# Binder variants against a DUF86 domain-containing protein

The target is a DUF86 domain-containing protein from Eggerthellaceae.

Target sequence: MRNPEAIECIELMVPLCDIVSDRIARYSMSRESVCLNDDHLDLLLMPIFQIGELIGGGGYLDALQELYPSDMWVQAYGMRNRIAHGYAKLKPAIVWETAITSIPALRELCLRLLED

Starting minibinder sequence: NLPGPGENLSPEEFHEVKERLGALAEAFRAELEEEGGEDGEASQGIIAFNSALYQAIEKYEEANA

Folding the sequences together gives this model.
């Protein structure tokens, strides 16, 4: 029997990942624009933050760990907590790289876990 | 190149994204070692998540190869 709580969380993560790619396209973002324009940075950072909040603050950690044992779940929540406390010193280039590489990879992993 | 919203990655695109994720995680790790962790706490948290995501994808591919 699949863990329905973990599946619920994964289904909610996919739209958050899509917000990232949609905003990049909608606002014609680039690495340069994210590094120079705090509005672009915040528009990408918010859905990334929300993924970590969903996983940990939403109470899904135990269910996700049961479905697919991995450190990534606790690290996503850790990331959210560190963003909440350290935004002022955040390097925008790291957010850009996460948005264009890590978020598509996370989205694909989510889709594959849903198909299992 | 990013796929549009709601688009699935082809197997080739996923492999490319995974390889880029691995290279990114390694570059972040090397940068931290050289600078003694001078990046801010939020950047460190994002880097840690990137590294853990790479490992989660490697685990998935190994189990489903």
């Amino acid at each position: 029997m699949r863990n329905p709580e973990a599946i619920e969380c994964i289904e909610l993560m996919v739209p958050l990942c899509d917000i990232v790619s949609d905003r990049i396209a909608r606002y014609s973002m680039s690495r340069e624009s994210v590094c120079l324009n705090d509005d672009h940075l915040d528009l990408l950072l918010m859905p990334i933050f929300q993924i970590g909040e969903l996983i940990g603050g939403g109470g899904y950690l135990d269910a996700l760990q049961e479905l697919y044992p991995s450190d990534m779940w606790v690290q996503a929540y850790g990331m959210r907590n560190r963003i909440a406390h350290g935004y002022a010193k955040l390097k925008p280039a790291i957010v850009w790289e996460t948005a264009i590489t890590s978020i598509p990879a996370l989205r694909e992993l989510c889709l594959r876990l849903l198909e299992d | 190149n990013l796929p549009g919203p709601g688009e699935n990655l082809s197997p080739e695109e996923f492999h490319e994204v995974k390889e880029r994720l691995g290279a990114l995680a390694e570059a972040f790790r090397a940068e931290l070692e050289e600078e003694g962790g001078e990046d801010g706490e939020a950047s460190q948290g994002i880097i840690a998540f990137n590294s853990a995501l790479y490992q989660a994808i490697e685990k998935y591919e190994e189990a489903n190869a």

All structures and outcomes described here are computed predictions, and none has been tested by experiment.

Round 1. G6E replaces a binder loop glycine whose backbone hydrogen-bonds to the target's Arg107. In simulations of the complex, the variant is predicted to bind about as favorably as the starting design, which remains the incumbent, the best design so far. Glu6 finds no lasting partner, which suggests that the hydrogen bond is dispensable.

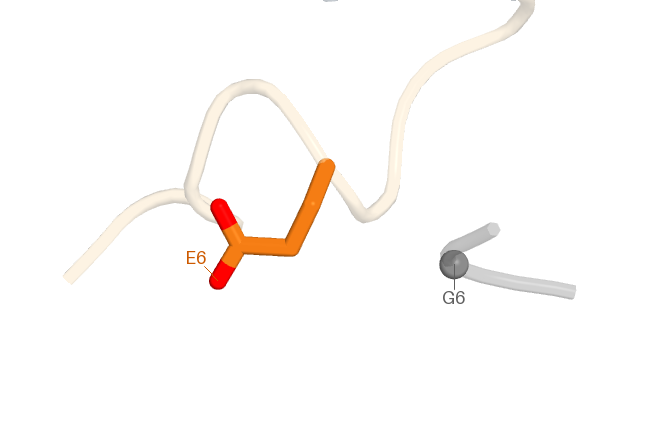
G6E, with the old binder laid onto the new pose, the old side chain gray and the new one orange; target residues, blue in close-ups, are too distant to appear. These views use one predicted model apiece and draw its polar contacts as dashes; the text goes by what most predictions agree on, which may be fewer bonds.

Round 2. G4P changes another loop glycine, one with no steady hold on the target. The edit is predicted to leave binding about unchanged and is set aside. Pro4 also stays free, while the binder's Asn8 hydrogen-bonds to target Glu115 and its Leu9 backbone to target Arg112. These additions bring no evident benefit.

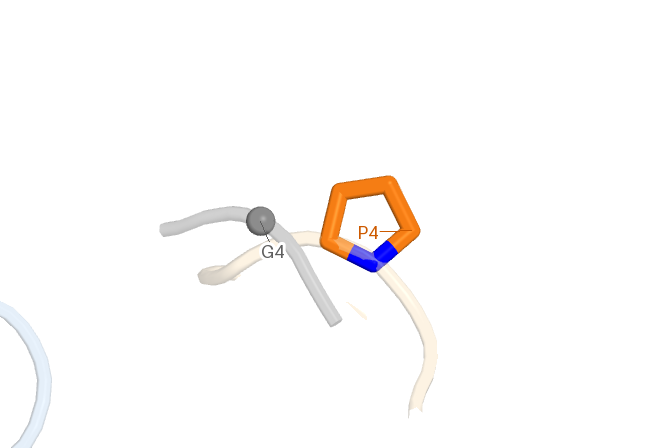
G4P, with no target residue near enough to be drawn.

Round 3. A48S adds a hydroxyl to an alanine on the binder's second helix that grazes the target's Gln75 and Arg82. If you make this edit, predicted binding stays put, and the incumbent stands. Ser48 brushes the same residues, probably too lightly for its polarity to matter.

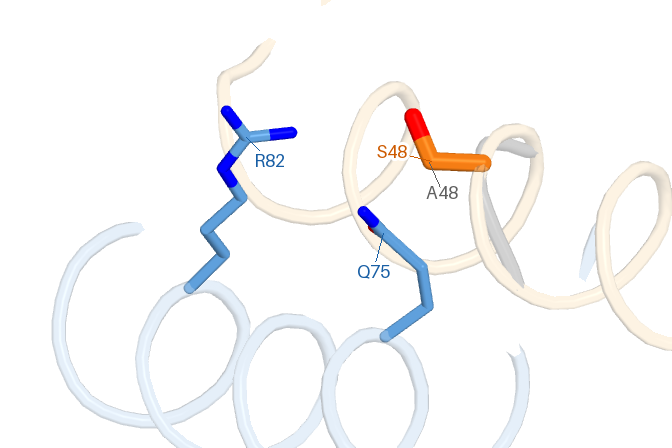
A48S beside the target's Gln75 and Arg82.

Round 4. F14N removes a ring on the binder's first helix that rests against target Glu108 and Arg112. The modelled variant binds about as favorably as the incumbent and is not kept. Asn14 retains only Glu108. The binder's Leu9 loses its backbone hydrogen bond to that glutamate, while its Arg20 gains one to the backbone of target Ile100. The ring may contribute little, or these changes may offset each other.

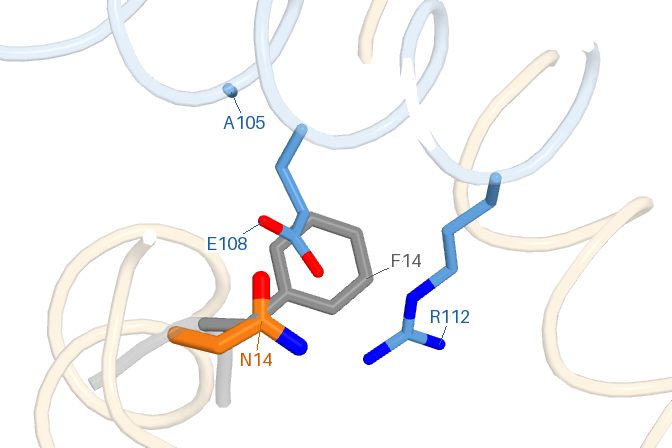
F14N with the target's Ala105, Glu108 and Arg112.

Round 5. F14L puts leucine in place of the same ring against target Glu108 and Arg112. The computation predicts essentially unchanged binding, so the incumbent stays. Leu14 keeps Glu108, the binder's Leu9 backbone bonds to target Arg112, and its Ile57 leaves target Leu109. With both asparagine and leucine tolerated, position 14 seems not to need an aromatic side chain.

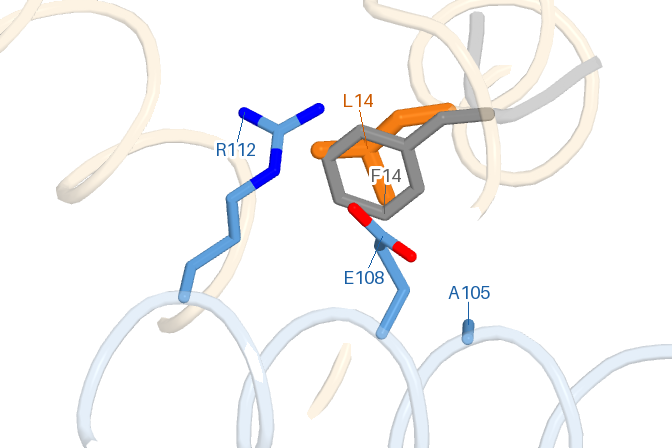
F14L with the target's Ala105, Glu108 and Arg112.

Round 6. F28I replaces a first-helix phenylalanine that lies against the target's Ile94. Make this edit and expected binding holds level, so Phe28 stays. Ile28 still meets Ile94, suggesting that either hydrophobic side chain can cover it. A salt bridge from binder Glu31 to target Lys91 disappears at no apparent cost.

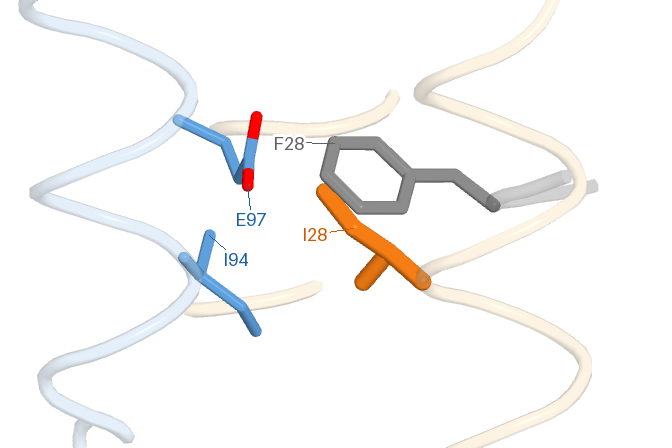
F28I near the target's Ile94 and Glu97.

Round 7. P5N changes a binder loop proline that skims the target's Asp18, Ser21 and Asp22. In simulations, the variant is predicted to bind about as well as the incumbent, which is retained. Asn5 makes no persistent contact, so the proline's light touch probably adds little.

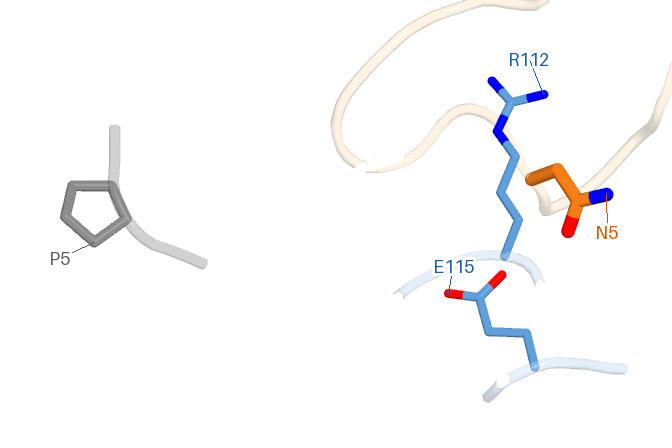
P5N, with the old binder laid onto the new pose and the target's Arg112 and Glu115 drawn.

Round 8. G45I adds bulk at a second-helix glycine that only just reaches target Met79 and Arg82. Binding is predicted to be much the same, and the edit is dropped. Ile45 settles against target Gly78. The binder's Ala42 trades target Gly86 for Arg82 and Lys89, and its Arg20 reaches target Thr101, but its Glu41 and Ile46 lose packing with target Arg82 and Ile83, respectively. The bulk appears to redistribute contacts without improving the fit.

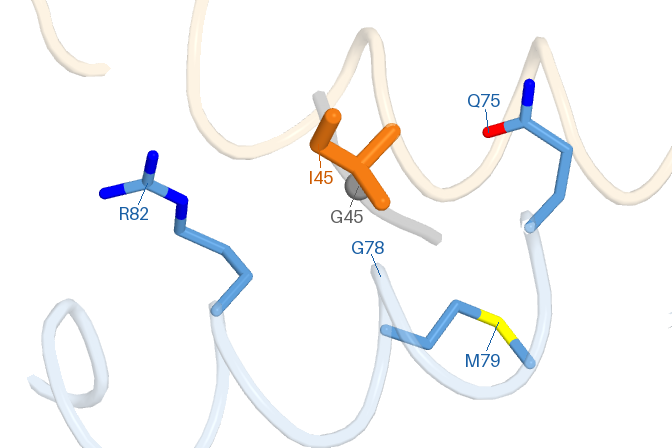
G45I among the target's Gln75, Gly78, Met79 and Arg82.

Round 9. G40N alters the loop just before the binder's second helix, where the glycine has no stable target contact. If you make this edit, predicted binding goes up, and the variant becomes the incumbent. Asn40 lightly touches target Lys89, Leu90 and Lys91, while packing is lost between binder Leu21 and target Thr101 and between binder Glu41 and target Arg82. These contacts do not explain the gain. Asparagine may make the loop less floppy while still allowing a glycine-like turn.

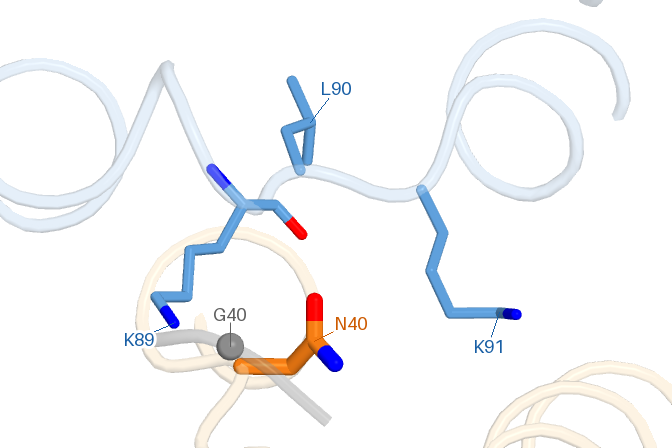
G40N beside the target's Lys89, Leu90 and Lys91.

Round 10. L32A, A56S and Y60G come together. Binder Leu32 leans on target Lys91, Ala56 on target Met72, and Tyr60 on target Tyr68, Leu109, Arg112 and Leu113; the Ala56 and Tyr60 backbones also hydrogen-bond to Tyr68. The variant is predicted to bind less favorably than the incumbent and is discarded. Ala32 and Gly60 have no steady contacts, whereas Ser56 keeps its backbone bond, rests against Tyr68 and bonds to target Ser70. Binder Glu61 gains a salt bridge to target Arg112, but the binder's Leu9, Ile57 and Lys59 lose their respective bond or packing to target Glu108, Leu109 and Tyr68. Trading a broad aromatic surface for helix-destabilizing glycine is a plausible cause, though no edit is isolated.

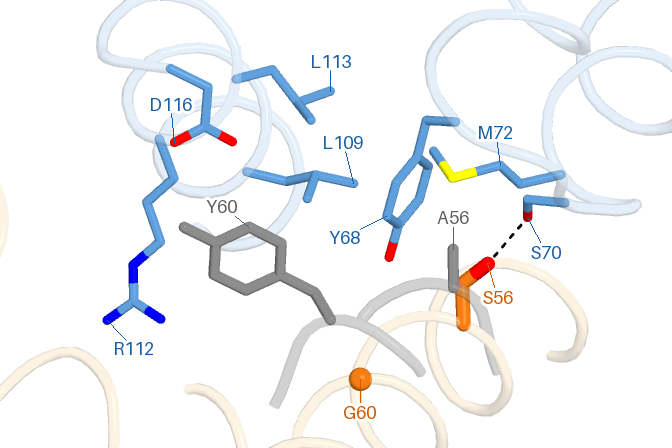
A56S and Y60G with the target's Tyr68, Ser70, Met72, Leu109, Arg112, Leu113 and Asp116.

Round 11. E35L, A42S and F49V are combined. Binder Glu35 lies along target Lys91 and forms a salt bridge with it, Ala42 nestles against target Ile83, Gly86 and Leu90, and Phe49 covers target Gln75, Ala76 and Met79. The set is predicted to weaken binding greatly, so the incumbent stays. The variant cannot be placed reliably on the target, leaving its contacts unknown. Removing a charge pair, putting a hydroxyl in a snug nonpolar site and shrinking a large side chain could each contribute.

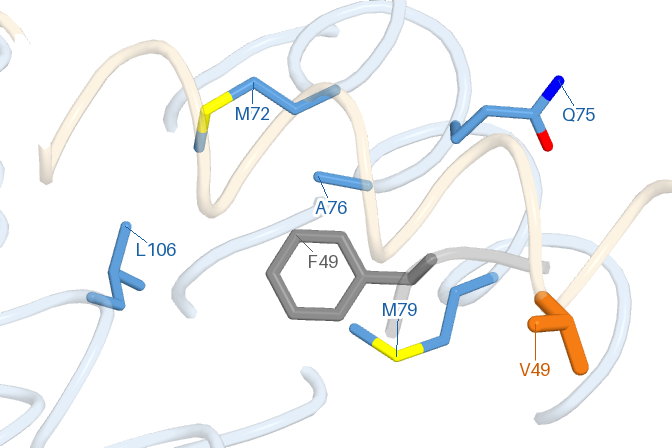
F49V, with the variant laid onto the earlier design's pose, among the target's Met72, Gln75, Ala76, Met79 and Leu106.

Round 12. F14L is tried in the binder carrying Asn40, where Phe14 still contacts target Glu108 and Arg112. Make the edit here and predicted binding hardly moves, so it is not adopted. Leu14 keeps Glu108, while binder Glu41 loses its salt bridge to target Arg82 and binder Tyr60 leaves target Leu113. Again the ring looks optional.

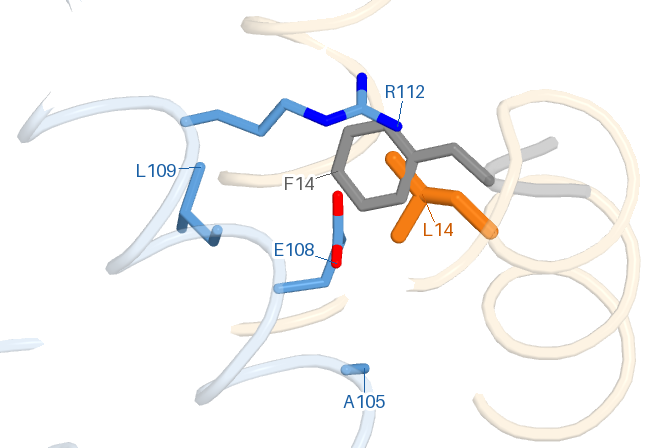
F14L with the target's Ala105, Glu108, Leu109 and Arg112.

Round 13. V17A trims a first-helix valine that presses against the target's Ala105. In simulations, the variant is predicted to bind far more favorably than the incumbent and replaces it. Ala17 only grazes target Thr101 and Ala105. Elsewhere, binder Asn40 settles against target Lys89 and binder Gln44 hydrogen-bonds to target Arg82, while binder Ile57 leaves target Leu109. Alanine suits a helix better than beta-branched valine, and its small size may let the binder seat more comfortably against the target's helix.

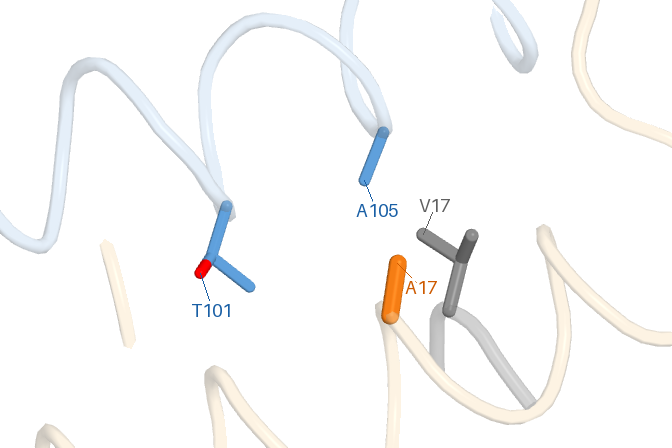
V17A opposite the target's Thr101 and Ala105.

Round 14. F14L, L21I and G37E are made together. In the incumbent, Phe14 contacts target Ala105, Glu108, Leu109 and Arg112, Leu21 meets target Ser102, and the loop residue Gly37 has no regular partner. The combination is predicted to strengthen binding, and all three edits are carried forward. Leu14 keeps Ala105 and Glu108, Ile21 keeps Ser102, and Glu37 forms a salt bridge with target Lys91. The binder's Glu7 loses its backbone bond to target Arg107, and its Glu31 and Ala42 lose packing with target Lys91 and Ile83, respectively. The new charge pair is a plausible explanation, especially as F14L alone is neutral in earlier designs, but its effect cannot be separated from those of its companions.

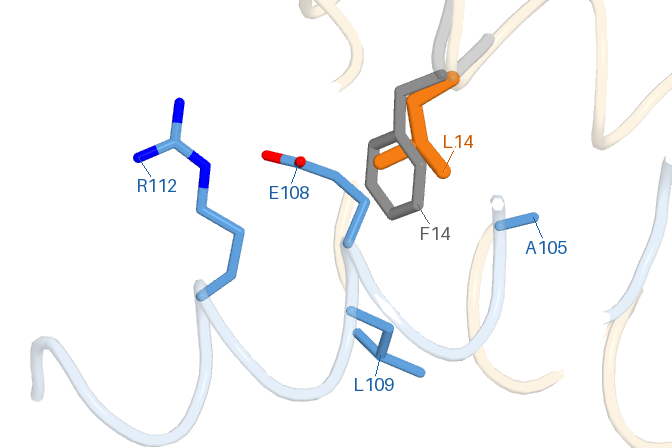
F14L beside the target's Ala105, Glu108, Leu109 and Arg112.

Round 15. I46V shortens a second-helix isoleucine seated among target Met79, Ile83, Ile94 and Thr98. If you make this edit, modelled binding stays put, and Ile46 is kept. Val46 gives up Thr98 but holds the hydrophobic partners, which probably matter more.

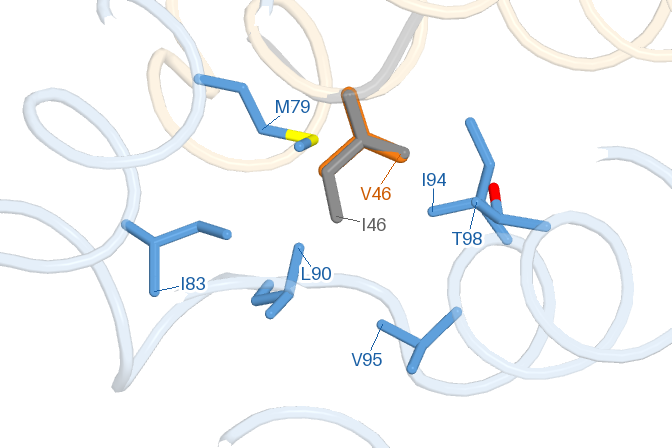
I46V among the target's Met79, Ile83, Leu90, Ile94, Val95 and Thr98.

Round 16. I46L moves the branch point of that same side chain against target Met79, Ile83, Ile94 and Thr98. No real change in binding is predicted, and the incumbent stands. Leu46 exchanges target Thr98 for Val95. The binder also gains hydrogen bonds from its Leu9 backbone to target Arg112 and from its Arg20 to target Thr101, and its Phe49 reaches target Met72. This patch seems to accept several aliphatic shapes.

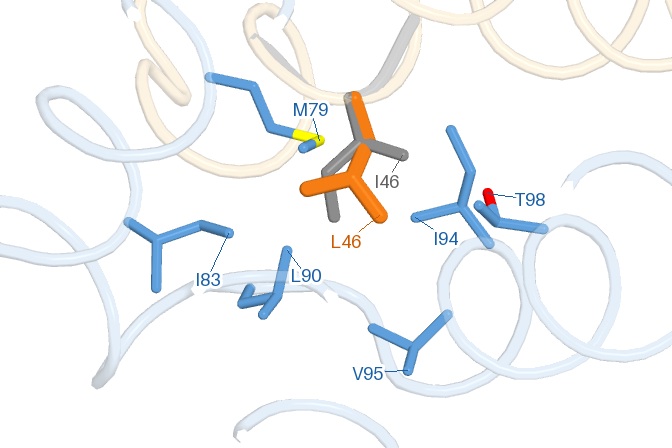
I46L among the target's Met79, Ile83, Leu90, Ile94, Val95 and Thr98.

Round 17. N50D puts a negative charge where a second-helix asparagine hydrogen-bonds to target Thr98 and Ser102. The modelled variant binds about as favorably as the incumbent, so Asn50 stays. Asp50 preserves these bonds, and the binder's Arg20 and Ile21 now meet target Thr101. Both amide and carboxylate can accept hydrogen bonds from hydroxyls, which likely explains the tolerance.

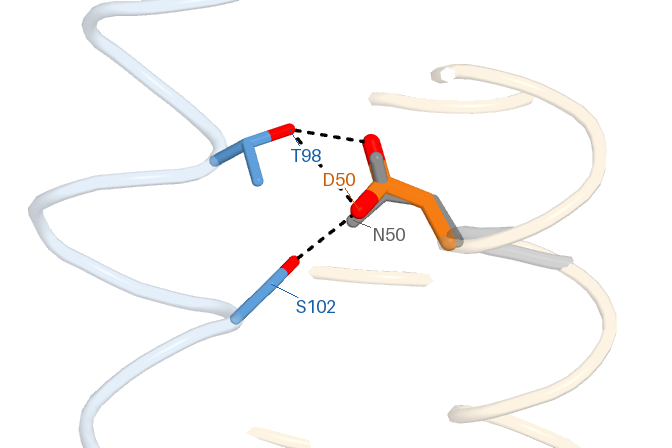
N50D with the target's Thr98 and Ser102.

Round 18. L24F, A25V and S51A change a binder leucine lying against target Glu97 and two helical positions with no sustained target contact. Together they are predicted to leave binding about the same, and none is kept. Phe24 still meets Glu97, while Val25 and Ala51 stay unengaged. The binder's Leu9 backbone and Pro11 pick up target Arg112 and its Ile21 reaches target Thr101, but its Ile46 loses target Thr98. The edited positions gain no partners, which may be why little changes.

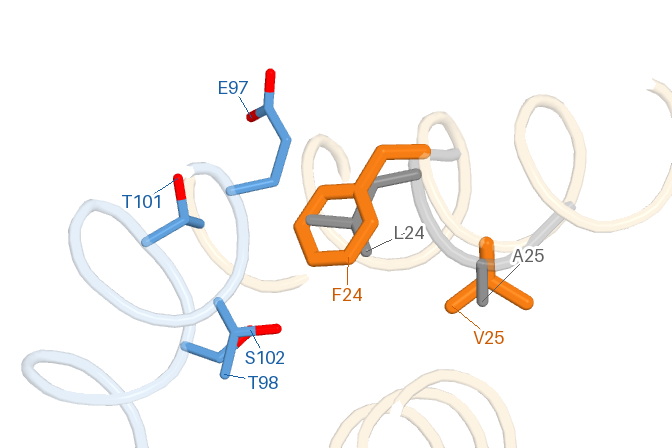
L24F and A25V near the target's Glu97, Thr98, Thr101 and Ser102.

The best design overall is the round 14 variant, which differs from the start by F14L, V17A, L21I, G37E and G40N. It is predicted to bind far more favorably than the start, and its interface is modelled with confidence.

Final sequence: NLPGPGENLSPEELHEAKERIGALAEAFRAELEEEGEEDNEASQGIIAFNSALYQAIEKYEEANA

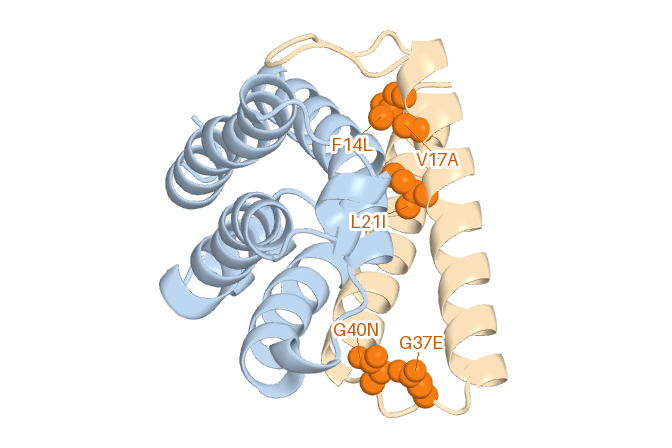
The whole final complex, with the target pale blue, the binder pale orange and the side chains that differ from the start as orange spheres.

The predictions favor a binder whose second helix presents a largely nonpolar face. Small Ala42 fits against target Gly86 and Leu90, and isoleucine, valine or leucine at 46 covers target Met79, Ile83 and Ile94. The binder's aromatic Phe49 lies over target Gln75, Ala76 and Met79, and its Tyr60 over target Leu109 and Arg112. Within this face, asparagine or aspartate at 50 satisfies the hydroxyls of target Thr98 and Ser102. The binder's Ile47, Ala52 and Leu53 also line the interface, though no round varies them.

On the binder's first helix, the clearest predicted preference is for alanine over valine at 17, opposite target Ala105, whereas positions 14 and 28 do not need a ring. Between the helices, the models favor asparagine at 40 beside target Lys89, and the best design pairs its acidic Glu35 and Glu37 with target Lys91.

The predictions argue against combining the loss of Leu32 and Tyr60 with serine at 56, and more strongly against combining a nonpolar residue at 35, a hydroxyl at 42 and a smaller side chain at 49, although the blame within each set is unresolved. The edits tried in the binder's N-terminal loop, like added bulk at 45 or a hydroxyl at 48, offer no predicted gain.